User: What is the target, and where is its binding site?

Advisor: It is the NEAT domain of iron-regulated surface determinant protein C, a heme-binding protein of Staphylococcus aureus. The site spans helices, strands and nearby loops, with aromatic and aliphatic side chains alongside polar ones.

User: The target sequence is ADSGTLNYEVYKYNTNDTSIANDYFNKPAKYIKKNGKLYVQITVNHSHWITGMSIEGHKENIISKNTAKDERTSEFEVSKLNGKIDGKIDVYIDEKVNGKPFKYDHHYNITYKFNGPTDVAG

The starting binder, a nanobody, is ELQLVESGGGLVQAGGSLTVSCAASGRSFSIYAVGWSRQAPGKERELVAVISSLGRTRYADTVKGRFTISRDNAKNTLYLQMNSLKPEDTAMYYCAARGFMSDDPDYWGQGTQVTVSG

In silico complex, binder last:
Amino acid sequence: ADSGTLNYEVYKYNTNDTSIANDYFNKPAKYIKKNGKLYVQITVNHSHWITGMSIEGHKENIISKNTAKDERTSEFEVSKLNGKIDGKIDVYIDEKVNGKPFKYDHHYNITYKFNGPTDVAG
Amino acid sequence: ELQLVESGGGLVQAGGSLTVSCAASGRSFSIYAVGWSRQAPGKERELVAVISSLGRTRYADTVKGRFTISRDNAKNTLYLQMNSLKPEDTAMYYCAARGFMSDDPDYWGQGTQVTVSG
Repeated sequence: ADSGTLNYEVYKYNTNDTSIANDYFNKPAKYIKKNGKLYVQITVNHSHWITGMSIEGHKENIISKNTAKDERTSEFEVSKLNGKIDGKIDVYIDEKVNGKPFKYDHHYNITYKFNGPTDVAG
Repeated sequence: ELQLVESGGGLVQAGGSLTVSCAASGRSFSIYAVGWSRQAPGKERELVAVISSLGRTRYADTVKGRFTISRDNAKNTLYLQMNSLKPEDTAMYYCAARGFMSDDPDYWGQGTQVTVSG
């Protein structure tokens, strides 16, 4: 099949342990094969705090946003649909929390564990 | 800056129950993932439980079914309810906070001692 759903989890970088970041990634993802290349489509919640994402050095291509839910879906070229792939997430928060200014500016390494079909080749 | 102060530790008999609390001040608690770690003498500090800013919980296998982590964002307070306590649970219990998506704690409390006699 050239498209379908893709089960995945976000692990702490270079481990098999679930990351706190996993909570911000909606499940499942989708995959698509087009023009001989493999892509994953990933939806994050709390989109306004997650200011950038990359997988295997490929920056996200934002393909849709849902402002009412504070979600976005981004597409990434990937080398495989099954196994571990490293990525990066940028987080920036500059707003009042409980009436007080709060600023948070961090960049995280994470590992995606994809459990996709083995019969889709790139 | 986020400041964390634990309380509620003490001596308890095996099979008993105890709640430890962690009060946070300085910044809004609600955006942090917060949790408990413990360290027994001569052992490495180990994660006990964590609760994300979205309320999802995770537990070490050694405490599953006996311990319950919870948070009250309105009071900036984290709790650990410990039931069916064993002598092996004896340790200094530390509150820790992780930034929004961080898997490593950014802030630690000073700890509260829990001693389970048996």

How are mutations judged?

Advisor: Each step is compared with the parent, the best design so far. Structures and binding changes alike come from computation, not from lab measurements. Numbering runs sequentially along each chain, without an antibody scheme.

User: Does V50Y+R58E gain or lose predicted affinity? In the binder's CDR2, Val50 rests against target Ile20, and Arg58 forms a salt bridge with target Asp23.

Advisor: It is predicted to lose a little. The new pose is uncertain, but glutamate near target Asp23 could turn attraction into repulsion.

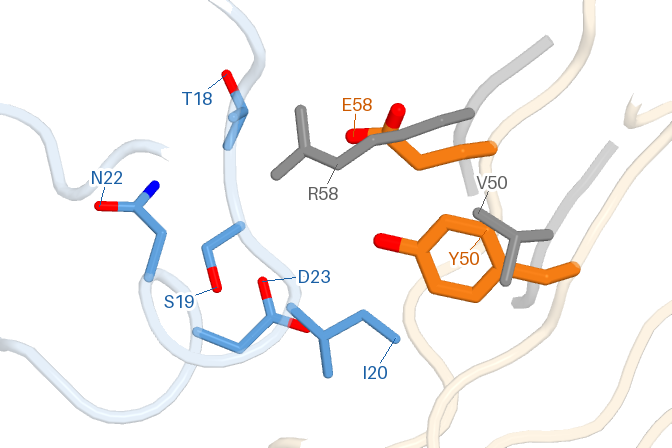
V50Y+R58E near target Ile20 and Asp23, with old side chains gray, new ones orange and target residues blue. These views use one predicted model apiece and draw its polar contacts as dashes; the text counts only contacts that most of the models share.

User: Would F100R+M101F be an upgrade? In the binder's CDR3, Phe100 contacts target Tyr24, Trp49, Val91, Ile93 and Tyr104, while Met101 lies among target Ala21, Tyr24, Ile50, Ile89, Val91 and Tyr108.

Advisor: No, a predicted downgrade. No reliable pose emerges, though burying arginine's charge in such oily surroundings is probably costly.

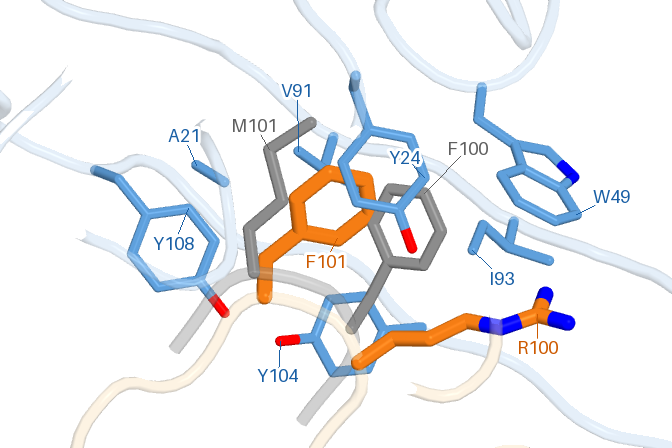
F100R+M101F with target Tyr24, Trp49, Val91 and Tyr108.

User: Which way does S28N+S53L shift computed affinity? Ser28 in CDR1 touches target Val97, and Ser53 in CDR2 hydrogen-bonds to target Tyr24.

Advisor: Neither way; predicted affinity is about level, so the parent stays. Leucine cannot keep serine's side-chain bond, and the pose is too uncertain to explain why this is tolerated.

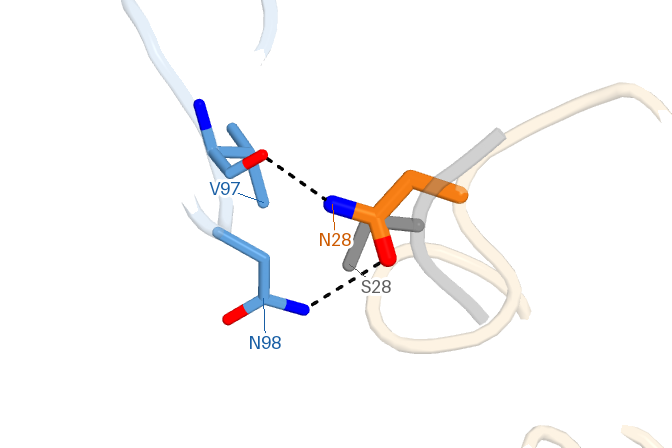
S28N beside target Val97 and Asn98.

User: Is F100W predicted to bind more or less avidly? Besides its ring contacts, binder Phe100 has a backbone hydrogen bond to target Tyr104.

Advisor: Less avidly, by prediction. Its placement is unresolved, but the larger indole may fit this hydrophobic pocket poorly.

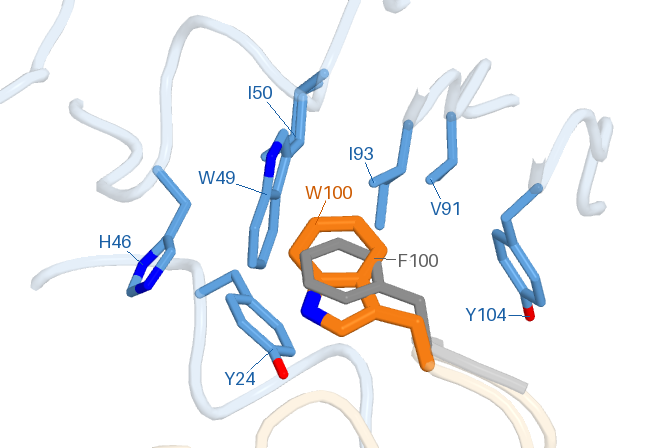
F100W among target Tyr24, Trp49 and Tyr104.

User: Does R27D+D103N gain or lose? Arg27 in CDR1 leans on target Phe102. Asp103 in CDR3 touches target Lys12 and hydrogen-bonds to target Ser19 and the Ile20 backbone.

Advisor: Neither is predicted, and the pair is dropped. Binder Asp27 still meets target Phe102, and binder Asn103 keeps target Lys12 and Ser19 but loses the Ile20 bond. New CDR1 hydrogen bonds to target Val97 and Asn98 may compensate.

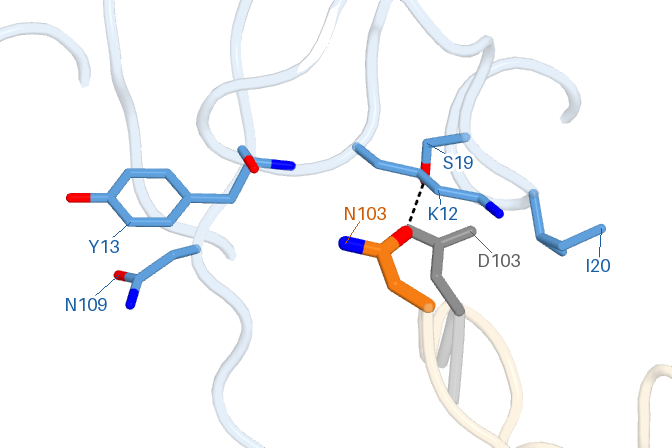
D103N near target Lys12, Ser19 and Ile20.

User: Suppose S28N goes in alone, replacing the serine against target Val97. Is that an upgrade?

Advisor: More of a wash, as modelled, so it is not kept. Binder Asn28 touches target Phe102 instead, while binder Arg27 leaves that ring for the target's Pro101 backbone. Contacts seem merely to be traded.

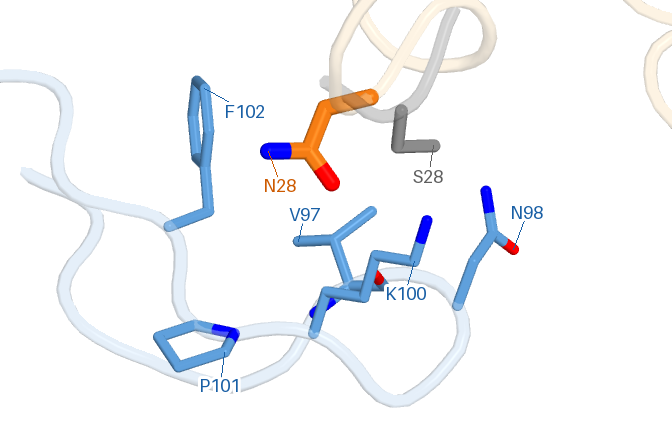
S28N with target Val97, Pro101 and Phe102.

User: Predict the direction for I31D+R56K. Binder Ile31 sits against target Val97 and Phe102, and binder Arg56 forms a salt bridge with target Asp23.

Advisor: Downward; affinity is expected to drop. There is no dependable pose. Lysine preserves the positive charge, so aspartate facing a nonpolar patch is the likelier cause, though neither mutation is isolated.

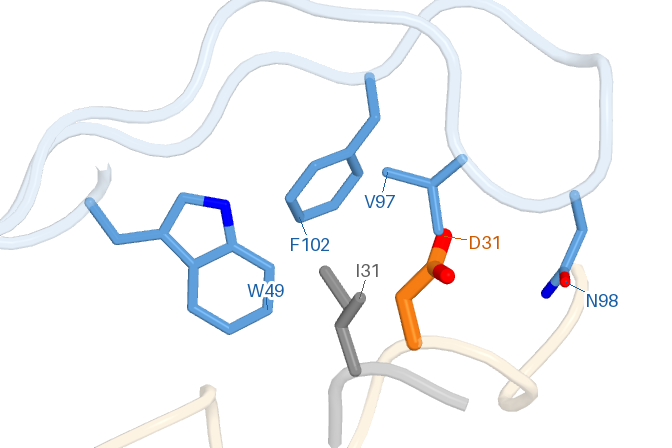
I31D near target Trp49, Val97 and Phe102.

User: Is G26F+S53W expected to be more or less avid? Binder Gly26 grazes target Lys100, and binder Ser53 has that hydrogen bond to target Tyr24.

Advisor: Less avid in the prediction, with uncertain geometry. Losing the serine is tolerated in S28N+S53L, so the added bulk or the loss of glycine's flexibility may matter more.

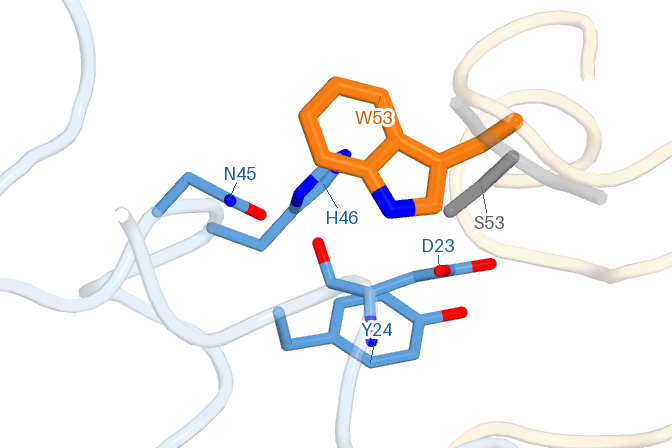
S53W near target Tyr24 and His46, with the old binder laid onto the new pose.

User: Does M101V gain or lose modelled affinity? Binder Met101 reaches in toward target Ile50, Ile89 and Val91.

Advisor: It loses predicted affinity. The contacts cannot be assigned reliably, but short, beta-branched valine plausibly leaves the pocket underfilled.

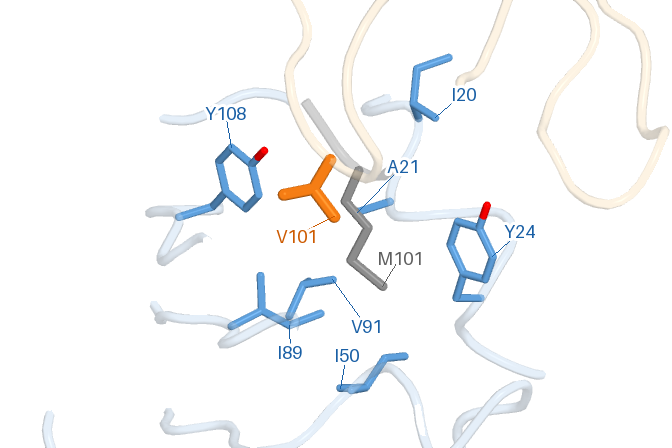
M101V among target Tyr24, Ile50, Ile89 and Val91.

User: Would R27M+S28M be an upgrade? Binder Arg27 and Ser28 touch target Phe102 and Val97, respectively.

Advisor: Yes, a slight predicted upgrade, and it becomes the parent. Binder Met27 only brushes the surface, but Met28 lies across target Trp49, Val97 and Phe102, and binder Ile31 picks up target Ile93. Broader nonpolar coverage probably helps.

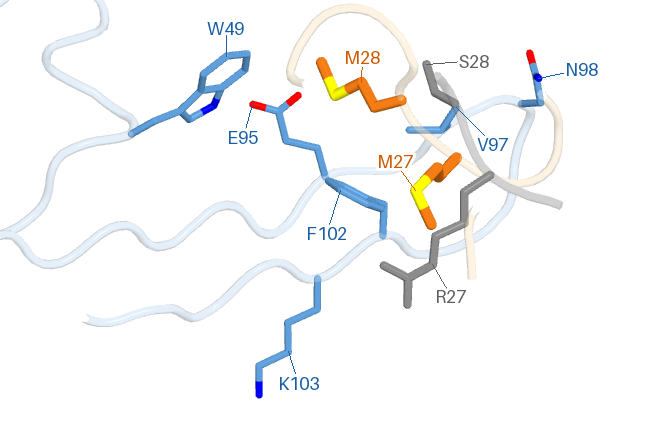
R27M+S28M beside target Trp49, Val97 and Phe102.

User: Which direction does F100Y+M101K take? Binder Phe100 and Met101 occupy the pocket around target Tyr24, Ile50 and Val91, with backbone bonds from Phe100 to target Tyr24 and Tyr104.

Advisor: Sharply downward in computed affinity. No trustworthy pose results. Lysine would likely shed water without finding a countercharge, and tyrosine's hydroxyl may add to that cost.

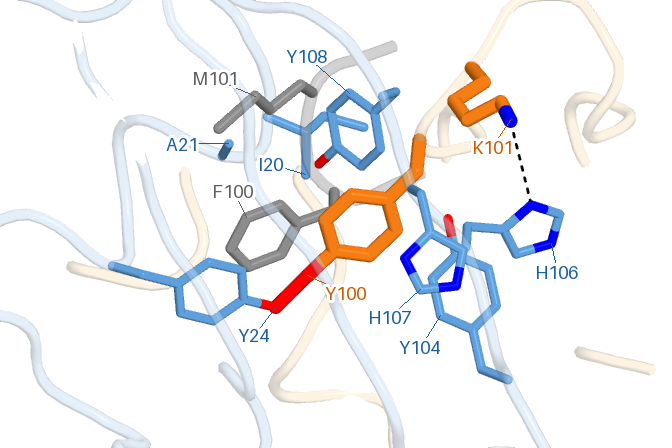
F100Y+M101K near target Tyr24, Tyr104 and Tyr108, with the old binder laid onto the new pose.

User: Is R58N+S102G expected to bind more or less avidly? In this parent, binder Arg58 skims target Thr18 and Ile20, and binder Ser102 skims target Ile20 and Tyr108.

Advisor: About equally, by prediction, so the parent stands. Binder Asn58 has no lasting contact, Gly102 remains marginal, and Met101 adds a backbone bond to target Tyr108. Apparently neither old side chain contributes much here.

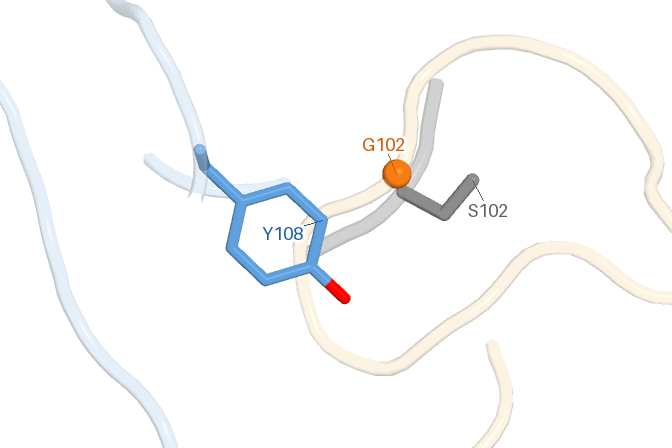
S102G beside target Tyr108.

User: Is I31L+S52H a gain or a loss? Binder Ile31 contacts target Trp49, Ile93, Phe102 and Tyr104, and binder Ser52 hydrogen-bonds to target Asp23.

Advisor: A slight predicted loss. Binder Leu31 keeps the same partners, while His52 bonds to the target's Ile20 backbone instead and presses against its Asp23 and Tyr24. CDR3 loses touch with target His46, and binder Met101 with target Ile50, so the larger histidine may disturb the seating.

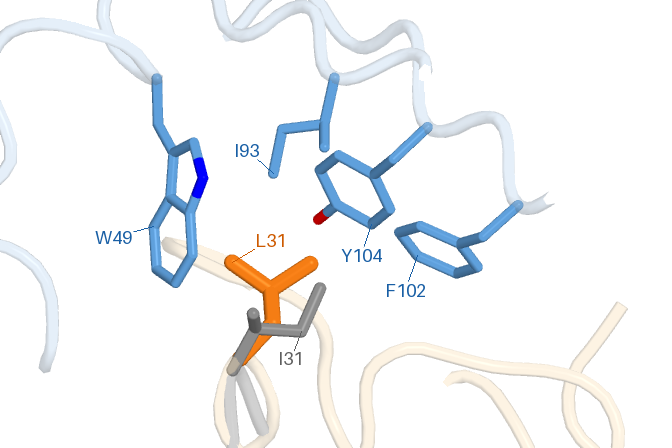
I31L among target Trp49, Ile93, Phe102 and Tyr104.

User: Suppose F100W+M101W replaces the binder pair lying against target Tyr24, Ile50 and Val91. An upgrade?

Advisor: No, a modelled downgrade, as with F100W alone. The pose is doubtful, but two indoles probably exceed the available room.

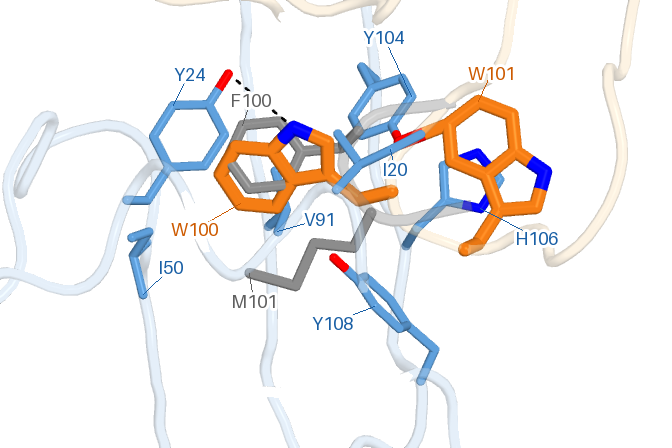
F100W+M101W near target Tyr24, Ile50 and Tyr108, with the old binder laid onto the new pose.

User: Predict the shift for F100P+M101L, which replaces those same pocket residues.

Advisor: Upward; predicted affinity rises greatly, making this the parent. Binder Pro100 keeps the backbone bond to target Tyr24 and contacts target Trp49, Ile93 and Tyr104. Binder Leu101 retains methionine's partners except target Tyr108, which binder Ser102 now covers. Proline may stiffen the loop while leucine fills the pocket with less flexibility than methionine, but their contributions cannot be separated.

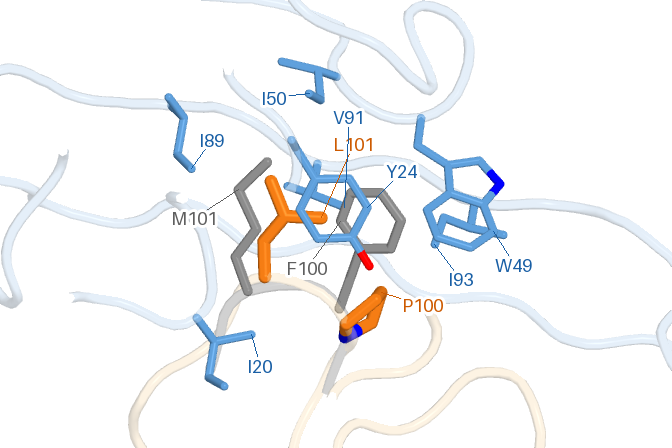
F100P+M101L among target Tyr24, Trp49, Ile50 and Val91.

User: Is M28T predicted to bind more or less avidly? Binder Met28 now rests on target Val97 and Phe102, no longer reaching Trp49.

Advisor: More avidly, as modelled, and it is carried forward. Binder Thr28 keeps both partners and adds target Lys100. Binder Met27 gains a backbone bond to target Asn98, and binder Ile31 reaches target Val97. The compact threonine may let CDR1 settle closer.

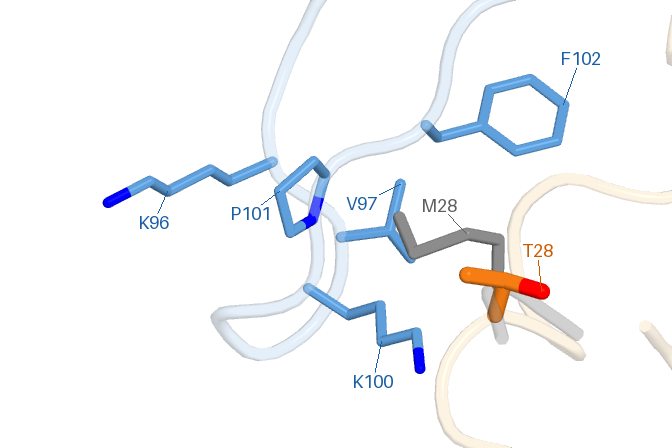
M28T beside target Val97, Lys100 and Phe102.

User: Does R56T+T57A gain or lose? Binder Arg56 lies against target Asp23 and bonds to its backbone, while binder Thr57 has no consistent partner.

Advisor: It gains slightly in predicted affinity and becomes the parent. Binder Thr56 touches and hydrogen-bonds to target Asp23, and binder Ala57 stays out of contact. A short hydroxyl side chain may be cheaper to immobilize than arginine, though an indirect effect of alanine is possible.

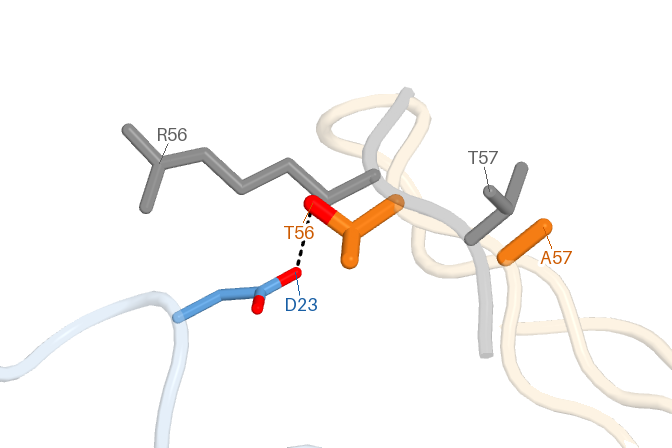
R56T+T57A near target Asp23.

User: Would T28A+R58L be an upgrade? Binder Thr28 touches target Val97, Lys100 and Phe102. Binder Arg58 currently meets target Thr18 and forms a salt bridge with target Asp23.

Advisor: A predicted wash, so neither is adopted. Binder Leu58 covers target Thr18 and Ile20, but binder Ala28 misses target Lys100, and binder Met27 loses its bond to target Asn98. A CDR2 benefit may cancel a CDR1 cost.

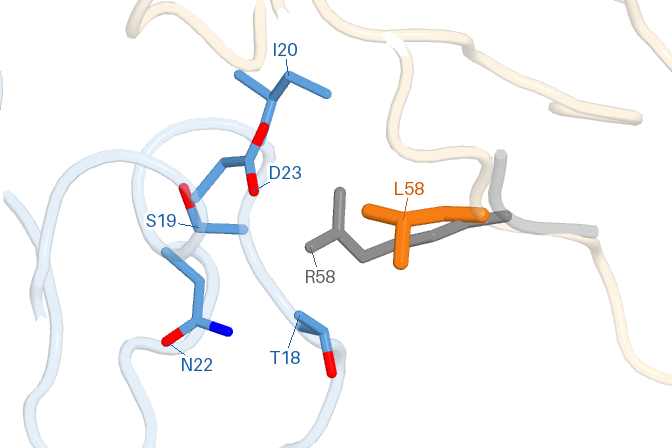
R58L near target Thr18, Ile20 and Asp23.

User: Which way does M27R+R58L move computed affinity? Binder Met27 contacts target Asn98 and Lys100, and binder Arg58 still engages target Thr18 and Asp23.

Advisor: Slightly upward in the prediction, and both are kept. Binder Arg27 preserves the backbone bond to target Asn98 and the Lys100 contact. Binder Leu58 again covers target Thr18 and Ile20, and binder Ser52 also meets that isoleucine. Nonpolar contact seems able to replace the salt bridge, although neither mutation is tested alone.

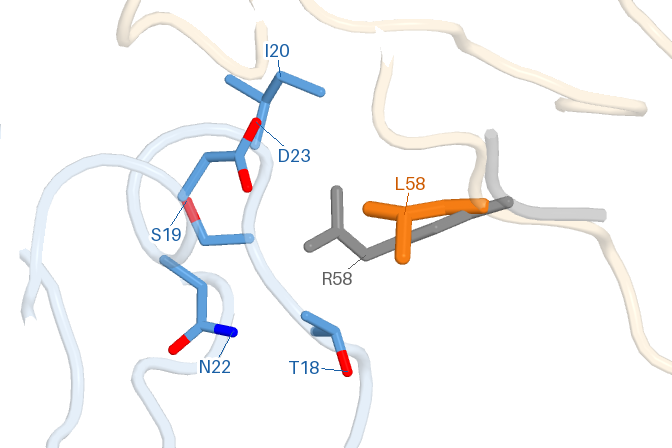
R58L with target Thr18, Ser19, Ile20 and Asp23.

User: Which design is best overall?

Advisor: The one carrying S28T+R56T+T57A+R58L+F100P+M101L, with binder position 27 back to arginine. It is predicted to bind far better than the start, with a confidently modelled interface.

Its sequence is ELQLVESGGGLVQAGGSLTVSCAASGRTFSIYAVGWSRQAPGKERELVAVISSLGTALYADTVKGRFTISRDNAKNTLYLQMNSLKPEDTAMYYCAARGPLSDDPDYWGQGTQVTVSG

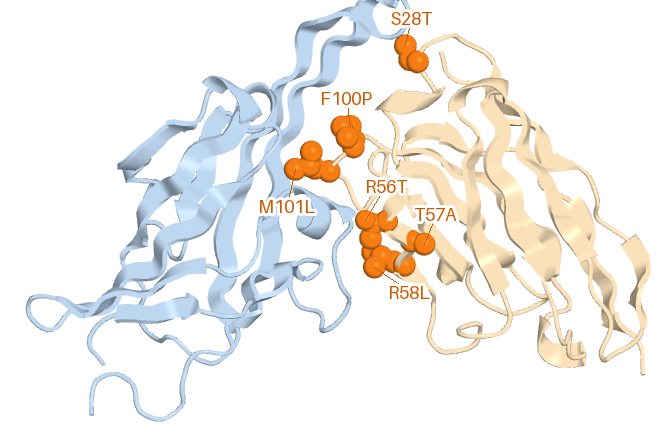
The whole final complex, with the target pale blue, the binder pale orange and side chains that differ from the start as orange spheres.

User: What does this target want from a binder?

Advisor: Above all, the predictions favor moderately sized nonpolar residues at binder positions 100 and 101, in the pocket lined by target Tyr24, Trp49, Ile50, Val91 and Ile93. Proline with leucine is the best pairing tried. Variants that put a positive charge or tryptophan there, or valine at 101, all fare worse.

In CDR1, the predictions favor threonine at 28 and a hydrophobic residue at 31 against target Val97 and Phe102, with the backbone at binder position 27 bonded to target Asn98. The side chain at 27 appears less critical.

In CDR2, they favor small hydroxyl residues at 52, 53 and 56 facing target Asp23 and Tyr24, and aliphatic ones at 50 and 58 over target Ile20. Aspartate at binder position 31, glutamate at 58 and bulky rings at 26, 50, 52 or 53 look best avoided, though that evidence comes only from paired mutations.